The target was a putative biotinylated protein from Actinomycetes, possibly a single domain of it.

Target sequence: MAEDVVAEIVASVLEVRATPGQQIEIGDTLVLLESMKMEIPVLAEESGTLAEVLVAVGDVIQAGDVIAIYE

Starting nanobody (numbered sequentially along the chain): QVQLVESGGGSVQAGGSLRLSCAASGNTFSTYTVGWFRQAPGKEREGVAALSTRSGYTYYADSVKGRFTVSLDNAKNTVYLQMNSLKPEDTALYYCAARPSGGFLLRNFLGGDAYWGQGTQVTVSA

The two are predicted to dock like this:
Amino acid sequence: MAEDVVAEIVASVLEVRATPGQQIEIGDTLVLLESMKMEIPVLAEESGTLAEVLVAVGDVIQAGDVIAIYE
Amino acid sequence: QVQLVESGGGSVQAGGSLRLSCAASGNTFSTYTVGWFRQAPGKEREGVAALSTRSGYTYYADSVKGRFTVSLDNAKNTVYLQMNSLKPEDTALYYCAARPSGGFLLRNFLGGDAYWGQGTQVTVSA
Repeated sequence: MAEDVVAEIVASVLEVRATPGQQIEIGDTLVLLESMKMEIPVLAEESGTLAEVLVAVGDVIQAGDVIAIYE
Repeated sequence: QVQLVESGGGSVQAGGSLRLSCAASGNTFSTYTVGWFRQAPGKEREGVAALSTRSGYTYYADSVKGRFTVSLDNAKNTVYLQMNSLKPEDTALYYCAARPSGGFLLRNFLGGDAYWGQGTQVTVSA
């Protein structure tokens, strides 16, 4: 069972590229974050089917927030 | 703009059931996350359940898992909360909220772009 995707930094969400139901491969970009004027992609570290993305464009996230979950 | 109206609240005895409705007027729910929240007197508003109208994904707080079910009727533009096996601690003012942006984080509902209903009272007697 793939682990939840958890934020490691304070950032805002620039883009949500993954969608619920998508088959994810290692290295796929799930979301694009902005921190300190830098774009930071959140890359998948495991493969699997994505159950949901819990963040939306414009959201502020903090370390520990769940970004996405697998089925 | 979307306006949300909750209905279906009332008084029941413990073990009873109620179904709350959250009807939207204006735009459809097609890209929203719809959440149910509740606030008991003297407590902070807490998330109870949520549904993505895009994906159908549902979330439930541990305190209501197995007892509450959230569902969507697209044709009526209405989200329901079926509450079974009600307990006195479920007594609260229940709100529905919808985020057009689709995120589930409570912080971004309360401080963000969510539309809120006015609430419907649920009272569960021992």

All structures and binding outcomes here were estimated by computation, and none was measured.

The first mutant changed the nanobody's Ser52 to Arg in CDR2, along with Phe104 to Ile and Leu110 to Pro in CDR3. Predicted binding was stronger, and this became the parent. Ser52 had only grazed the target's Glu52, whereas the longer, positively charged Arg lay against it and formed a salt bridge. Ile104 kept the packing and backbone-to-backbone hydrogen bond with target Leu54 but gave up Phe's contact with Glu52. Position 110 had no lasting contact either way. Nearby, the binder's Ser55 shifted from target Pro20 toward Glu52, and its Tyr57 left that glutamate. The salt bridge was a plausible source of the gain, though the three swaps were not separated.

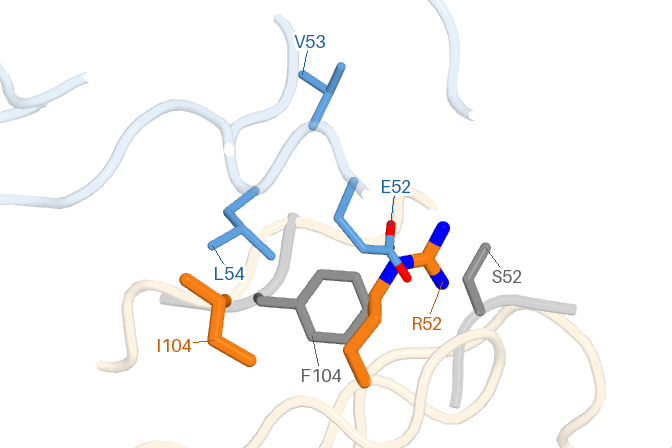
Phe104 to Ile and Ser52 to Arg beside target Glu52, Val53 and Leu54, with old side chains in gray, new ones in orange and target residues in blue. Dashes in these pictures mark polar contacts in a single prediction; the discussion ignores those that don't recur across predictions.

Next came Ile104 to Thr alone. Predicted binding was weaker, so the parent stayed. Ile had rested against target Leu54, but the mutant could not be placed reliably on the target. Thr is branched like Ile but smaller and polar, which probably made it a poorer partner for a leucine.

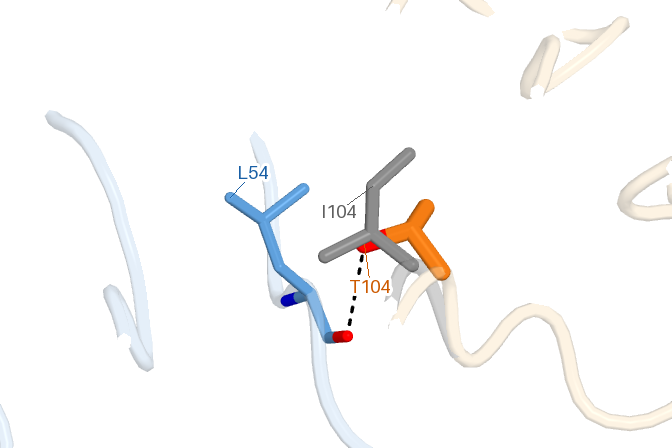
Ile104 to Thr beside target Leu54.

Swapping Arg99 to Ala in CDR3 left predicted binding about the same, and the swap was not kept. The salt bridge to target Asp59 disappeared and Ala made no stable contact, while the binder's Arg52 picked up a hydrogen bond to the backbone of target Val53. Either the bridge contributed little or the new bond made up for it.

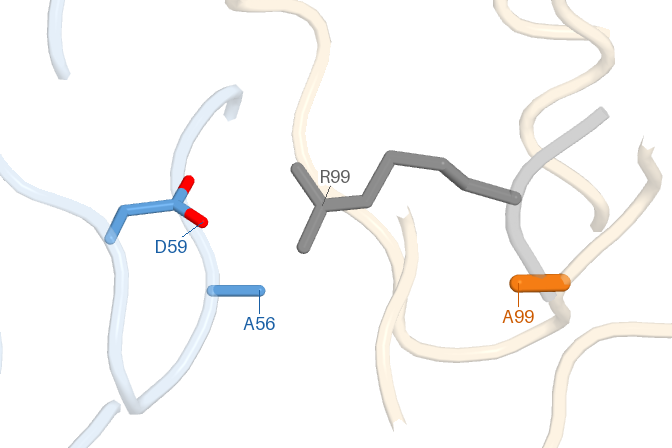
Arg99 to Ala near target Ala56 and Asp59.

A triple mutant combined Arg54 to Lys in CDR2 with Gly103 to Ala and Arg107 to Tyr in CDR3. It was computed to be strongly unfavorable and was dropped. In the parent, Arg54 lay on target Pro20, and Gly103 skimmed the stretch around target Leu54 and Asp59. Arg107 hydrogen-bonded to the target's Val60 backbone, packed against Gln62 and paired with Asp65. Tyr could not supply that charge, but with three swaps and no dependable model of the complex, the cause remained open.

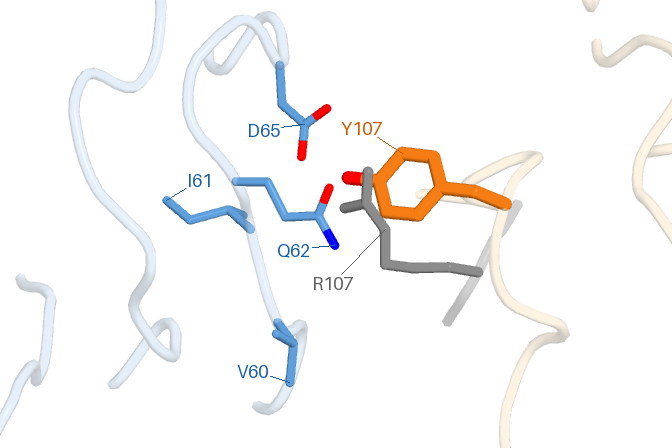
Arg107 to Tyr, laid onto the parent's pose, with target Val60, Ile61, Gln62 and Asp65.

With only Arg54 to Gln, expected affinity was essentially unchanged, and the parent was retained. Gln lost the contact with target Pro20 and just brushed Glu52, while the binder's Arg52 gained packing against target Leu54. Position 54 apparently did not need its positive charge.

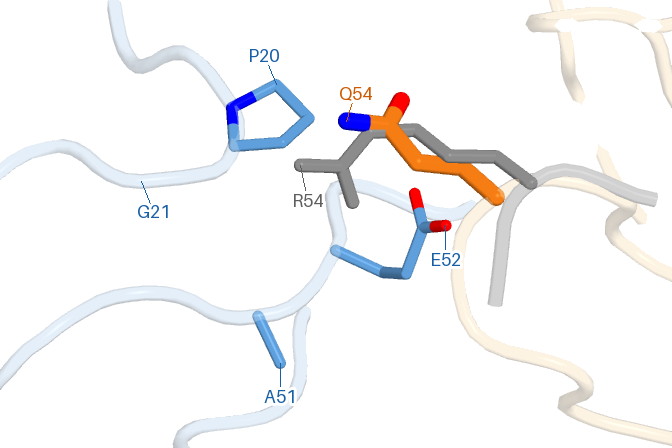
Arg54 to Gln near target Pro20, Gly21, Ala51 and Glu52.

Gly103 to Leu was predicted to destabilize the complex severely and was discarded. The glycine had sat lightly against target Leu54, Val55, Ala56 and Asp59, and no convincing arrangement emerged with Leu. There may have been no room for a side chain, or the loop may have needed a backbone shape that glycine adopts easily. Either would also fit the earlier mutant carrying Ala here.

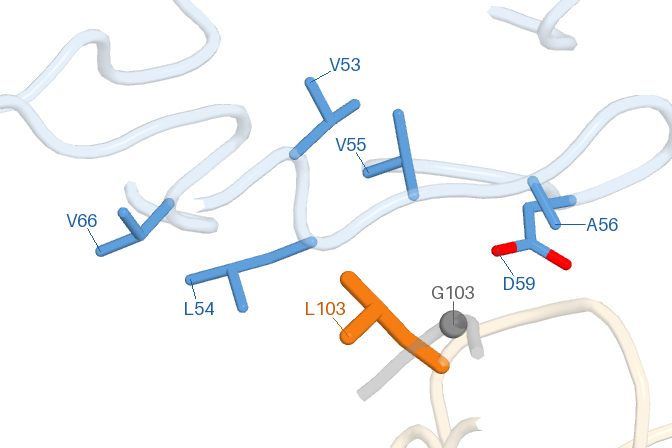
Gly103 to Leu, laid onto the parent's pose, among target Val53, Leu54, Val55, Ala56, Asp59 and Val66.

Two conservative CDR3 swaps, Ser101 to Thr and Ile104 to Leu, were together expected to reduce affinity, and neither was kept. Locally little changed: Thr101 still grazed target Ala56, and Leu104 kept the packing and backbone bond with target Leu54. In CDR2, however, Arg54 left target Pro20 and Ser55 lost packing and a backbone hydrogen bond with target Glu52. Arg52 gained a bond to the target's Val53 backbone, and Tyr57 returned to Glu52. A small shift in seating may have been responsible, but these mixed changes gave no clear explanation.

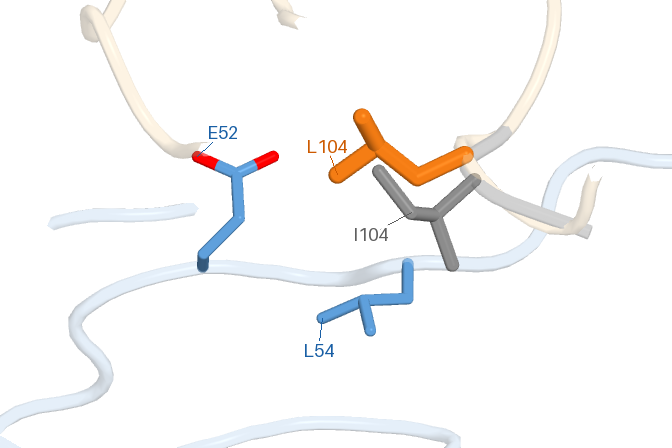
Ile104 to Leu beside target Glu52 and Leu54.

The next mutant paired Arg52 to Tyr with Arg107 to Asn. Predicted binding was much weaker, so the parent stood. The arginines had formed salt bridges with target Glu52 and Asp65, respectively, and the mutant had no trustworthy bound position. Two neutral replacements probably suited this acidic surface poorly, though their separate costs were unknown.

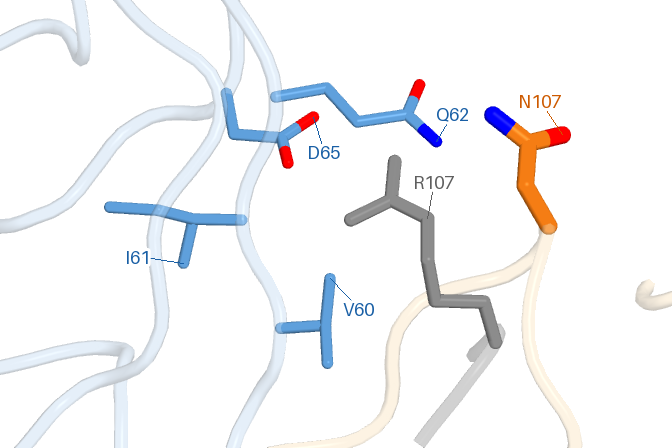
Arg107 to Asn, laid onto the parent's pose, with target Val60, Ile61, Gln62 and Asp65.

Tyr57 to Val in CDR2, together with Ile104 to Phe, was computed to be highly unfavorable and was set aside. Tyr57 had covered target Leu54 and Ile69, with Ile104 also against Leu54. The mutant gave no reliable complex. Val may have been too short to cover that hydrophobic patch, but Phe could equally have disturbed it.

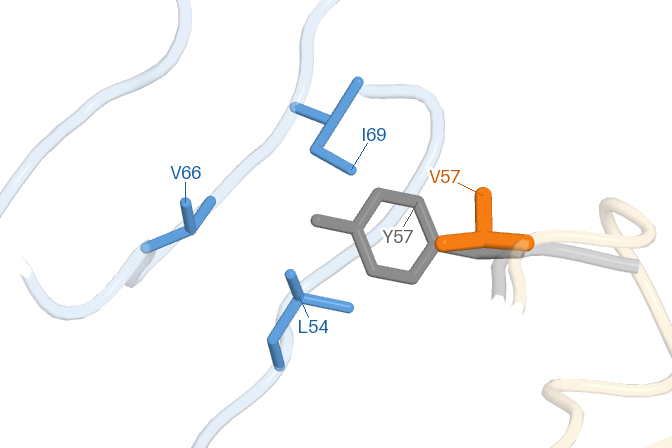
Tyr57 to Val near target Leu54, Val66 and Ile69.

A single CDR3 swap, Leu105 to Tyr, was expected to enhance affinity greatly, and this mutant became the parent. Leu had packed against target Ile61 and Asp65. Tyr kept Asp65, traded Ile61 for Val55 and Val66, and hydrogen-bonded to the Val66 backbone. A ring tipped with a hydroxyl seemed well suited to a spot offering both nonpolar side chains and an available backbone group. The binder's Arg52 and Arg107 also gained hydrogen bonds to the target's Val53 backbone and Gln62, respectively, while its Ser55 lost the backbone bond to Glu52.

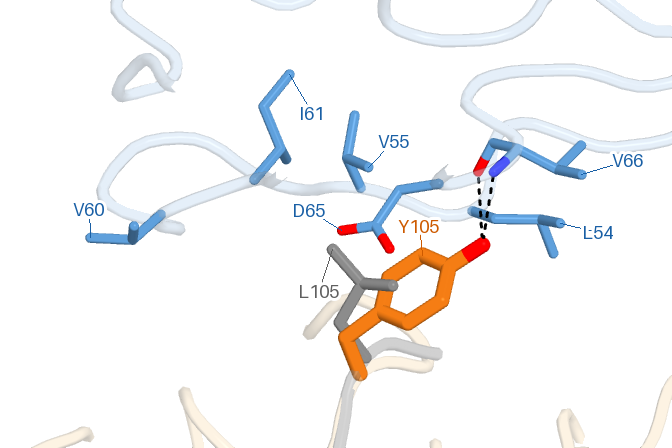
Leu105 to Tyr among target Leu54, Val55, Val60, Ile61, Asp65 and Val66.

Tyr57 to Arg, Ile104 to Phe and Tyr105 to Ser were then tried together. The combination was predicted to destabilize the complex greatly and was not carried forward. The original residues had covered target Leu54, Val55, Val66 and Ile69, and no credible placement was found without them. Putting a charge beside this hydrophobic patch and removing the ring at 105 could both have hurt, as could the Phe.

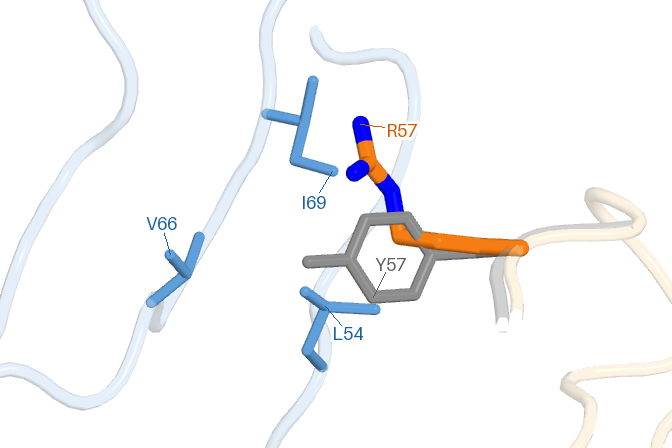
Tyr57 to Arg, laid onto the parent's pose, near target Leu54, Val66 and Ile69.

Ile104 to Phe on its own made predicted binding far weaker, leaving the parent in place. Phe held no steady contact, and the backbone bond to target Leu54 passed to the binder's Gly103. Tyr105 moved from target Val66 to Asp59, and Arg52 lost its bond to the target's Val53 backbone. The bulkier ring appeared to push CDR3 out of register. Phe had made the Leu54 bond in the starting nanobody, so its fit evidently depended on the surrounding residues. This swap might also have accounted for much of the loss in the two earlier mutants that included it.

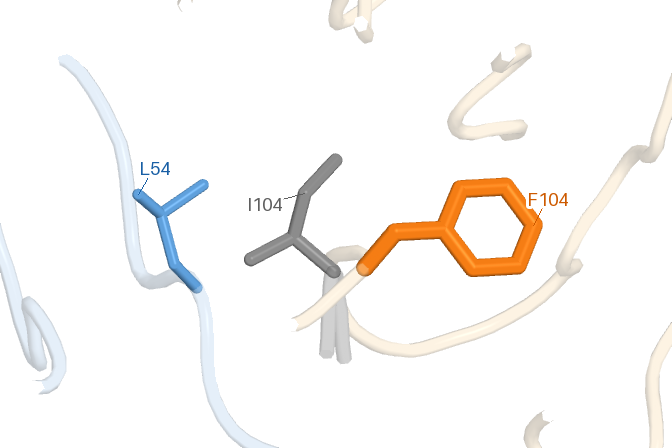
Ile104 to Phe beside target Leu54.

Another mutant carried Tyr57 to Arg, Ser101 to Gly and Asn108 to Arg. It was expected to reduce affinity sharply and was dropped. In the parent, Tyr57 lay on target Leu54 and Ile69, Ser101 brushed Ala56, and Asn108 in CDR3 packed against Asp59 while bonding to the Val60 backbone. The mutant's position was too uncertain to single out a swap, but adding positive charge near an acidic surface was evidently not enough.

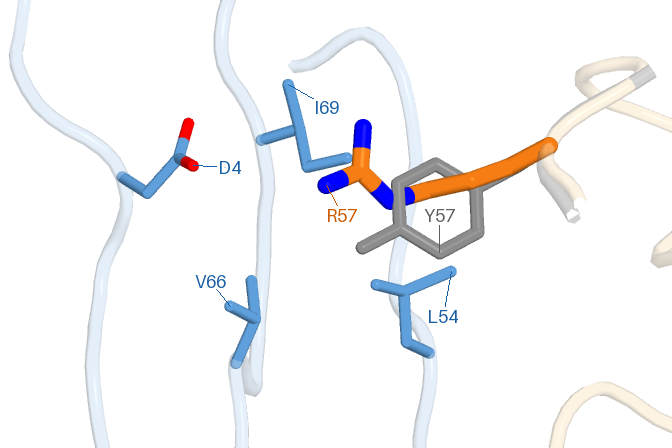
Tyr57 to Arg, laid onto the parent's pose, with target Asp4, Leu54, Val66 and Ile69.

In CDR2, Ser55 to Leu plus Tyr57 to Thr was computed to be very unfavorable, and the parent was kept. No reliable bound model resulted. Leu lacked the hydroxyl with which Ser could hydrogen-bond to target Glu52, and Thr offered much less surface than Tyr to target Leu54 and Ile69. Either loss could have mattered.

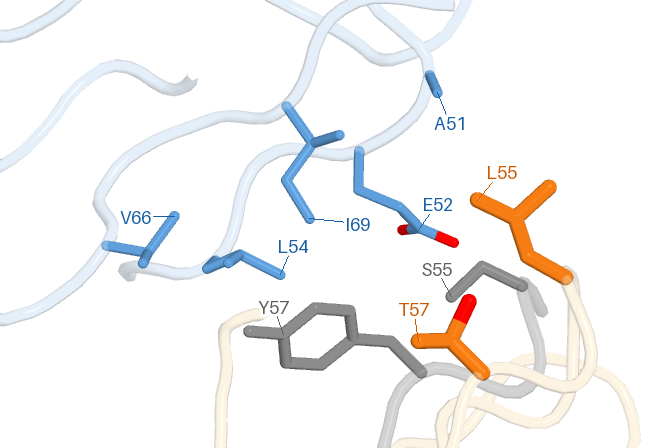
Ser55 to Leu and Tyr57 to Thr near target Ala51, Glu52, Leu54, Val66 and Ile69.

For Arg107 to Ser alone, predicted binding was much weaker, and the swap was rejected. Arg had hydrogen-bonded to the target's Val60 backbone and Gln62 and formed the Asp65 salt bridge, whereas Ser only just reached Val60. The binder's Ser55 regained its backbone bond to target Glu52, which did not compensate. Length and positive charge both seemed important at 107, consistent with the earlier mutants containing Tyr or Asn there.

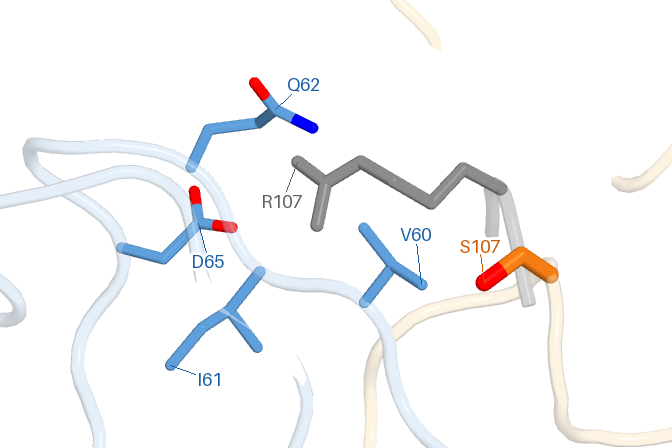
Arg107 to Ser beside target Val60, Ile61, Gln62 and Asp65.

Arg54 to Phe in CDR2 and Gly102 to Tyr in CDR3 were together predicted to stabilize the complex, giving a new parent. Phe54 kept the contact with target Pro20 and added Glu52. Where Gly102 had merely skimmed target Ala56, Tyr reached Val16, Pro20 and Val53. Both rings thus met Pro20, and covering more nonpolar surface probably helped, though neither swap was tested alone. The binder's Ser55 recovered its backbone bond to Glu52, while Tyr105 lost packing against target Val55 and Val66 but kept its hydrogen bond.

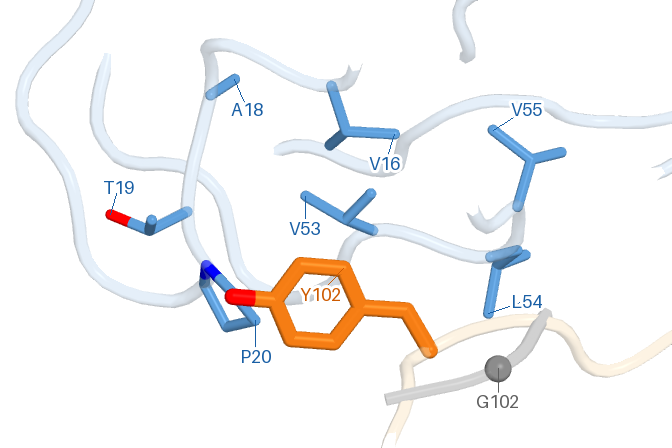
Gly102 to Tyr, with the old binder laid onto the new pose, among target Val16, Ala18, Thr19, Pro20, Val53, Leu54 and Val55.

A mutant with Arg52 to Ser, Tyr102 to Gly and Tyr105 to Ser was expected to reduce affinity and was not adopted. Ser52 hydrogen-bonded to target Glu52 but lost the salt bridge, the Leu54 packing and the Val53 backbone bond. Gly102 left the patch around target Pro20, and Ser105 lost the Val66 bond, making only glancing contacts. The binder's Tyr57 gained packing on Val66, while Ser55 again lost its backbone bond. The small residues probably could not replace the larger ones' reach, though their individual shares were unresolved.

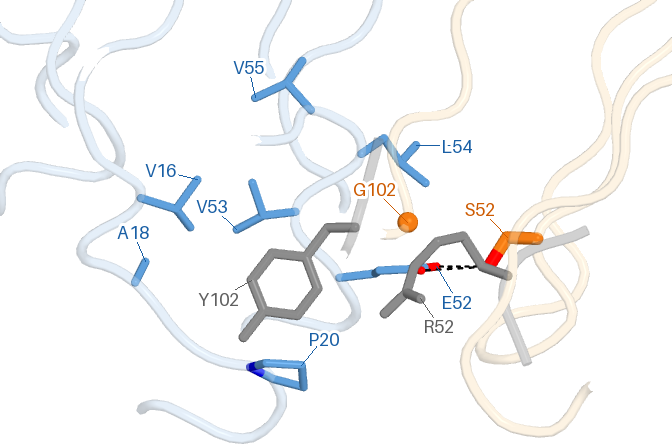
Tyr102 to Gly and Arg52 to Ser near target Val16, Ala18, Pro20, Glu52, Val53, Leu54 and Val55.

The best design overall carried Ser52 to Arg, Arg54 to Phe, Gly102 to Tyr, Phe104 to Ile, Leu105 to Tyr and Leu110 to Pro. Its predicted binding was far stronger than the starting nanobody's, and its interface was modelled with confidence.

Final sequence: QVQLVESGGGSVQAGGSLRLSCAASGNTFSTYTVGWFRQAPGKEREGVAALRTFSGYTYYADSVKGRFTVSLDNAKNTVYLQMNSLKPEDTALYYCAARPSYGIYLRNFPGGDAYWGQGTQVTVSA

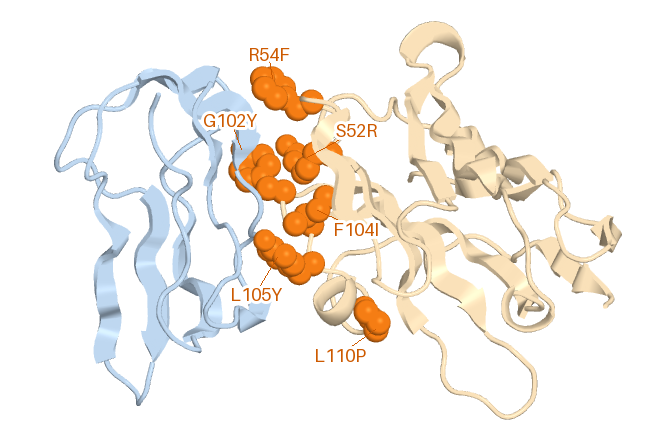
The whole final complex, with the target in pale blue, the binder in pale orange and side chains that differ from the start as orange spheres.

For this target, the predictions favored a CDR3 with Gly at 103, a compact, branched hydrophobic Ile at 104 against target Leu54, Tyr at 105 bonding to the target's Val66 backbone, and Arg at 107 engaging Val60, Gln62 and Asp65. Single swaps supported each of these. With evidence only from combined swaps, they also favored Arg52 and Ser55 facing target Glu52, aromatic rings at 54 and 102 around target Pro20, Tyr57 over target Leu54 and Ile69, and Asn108 beside target Asp59 and Val60. Arg99 appeared dispensable despite its salt bridge, and Pro110 had no evident contact role. The predictions argued against bulk at 103, a polar or aromatic replacement for Ile104, and a short, neutral side chain at 107, and more tentatively against shrinking or charging Tyr57.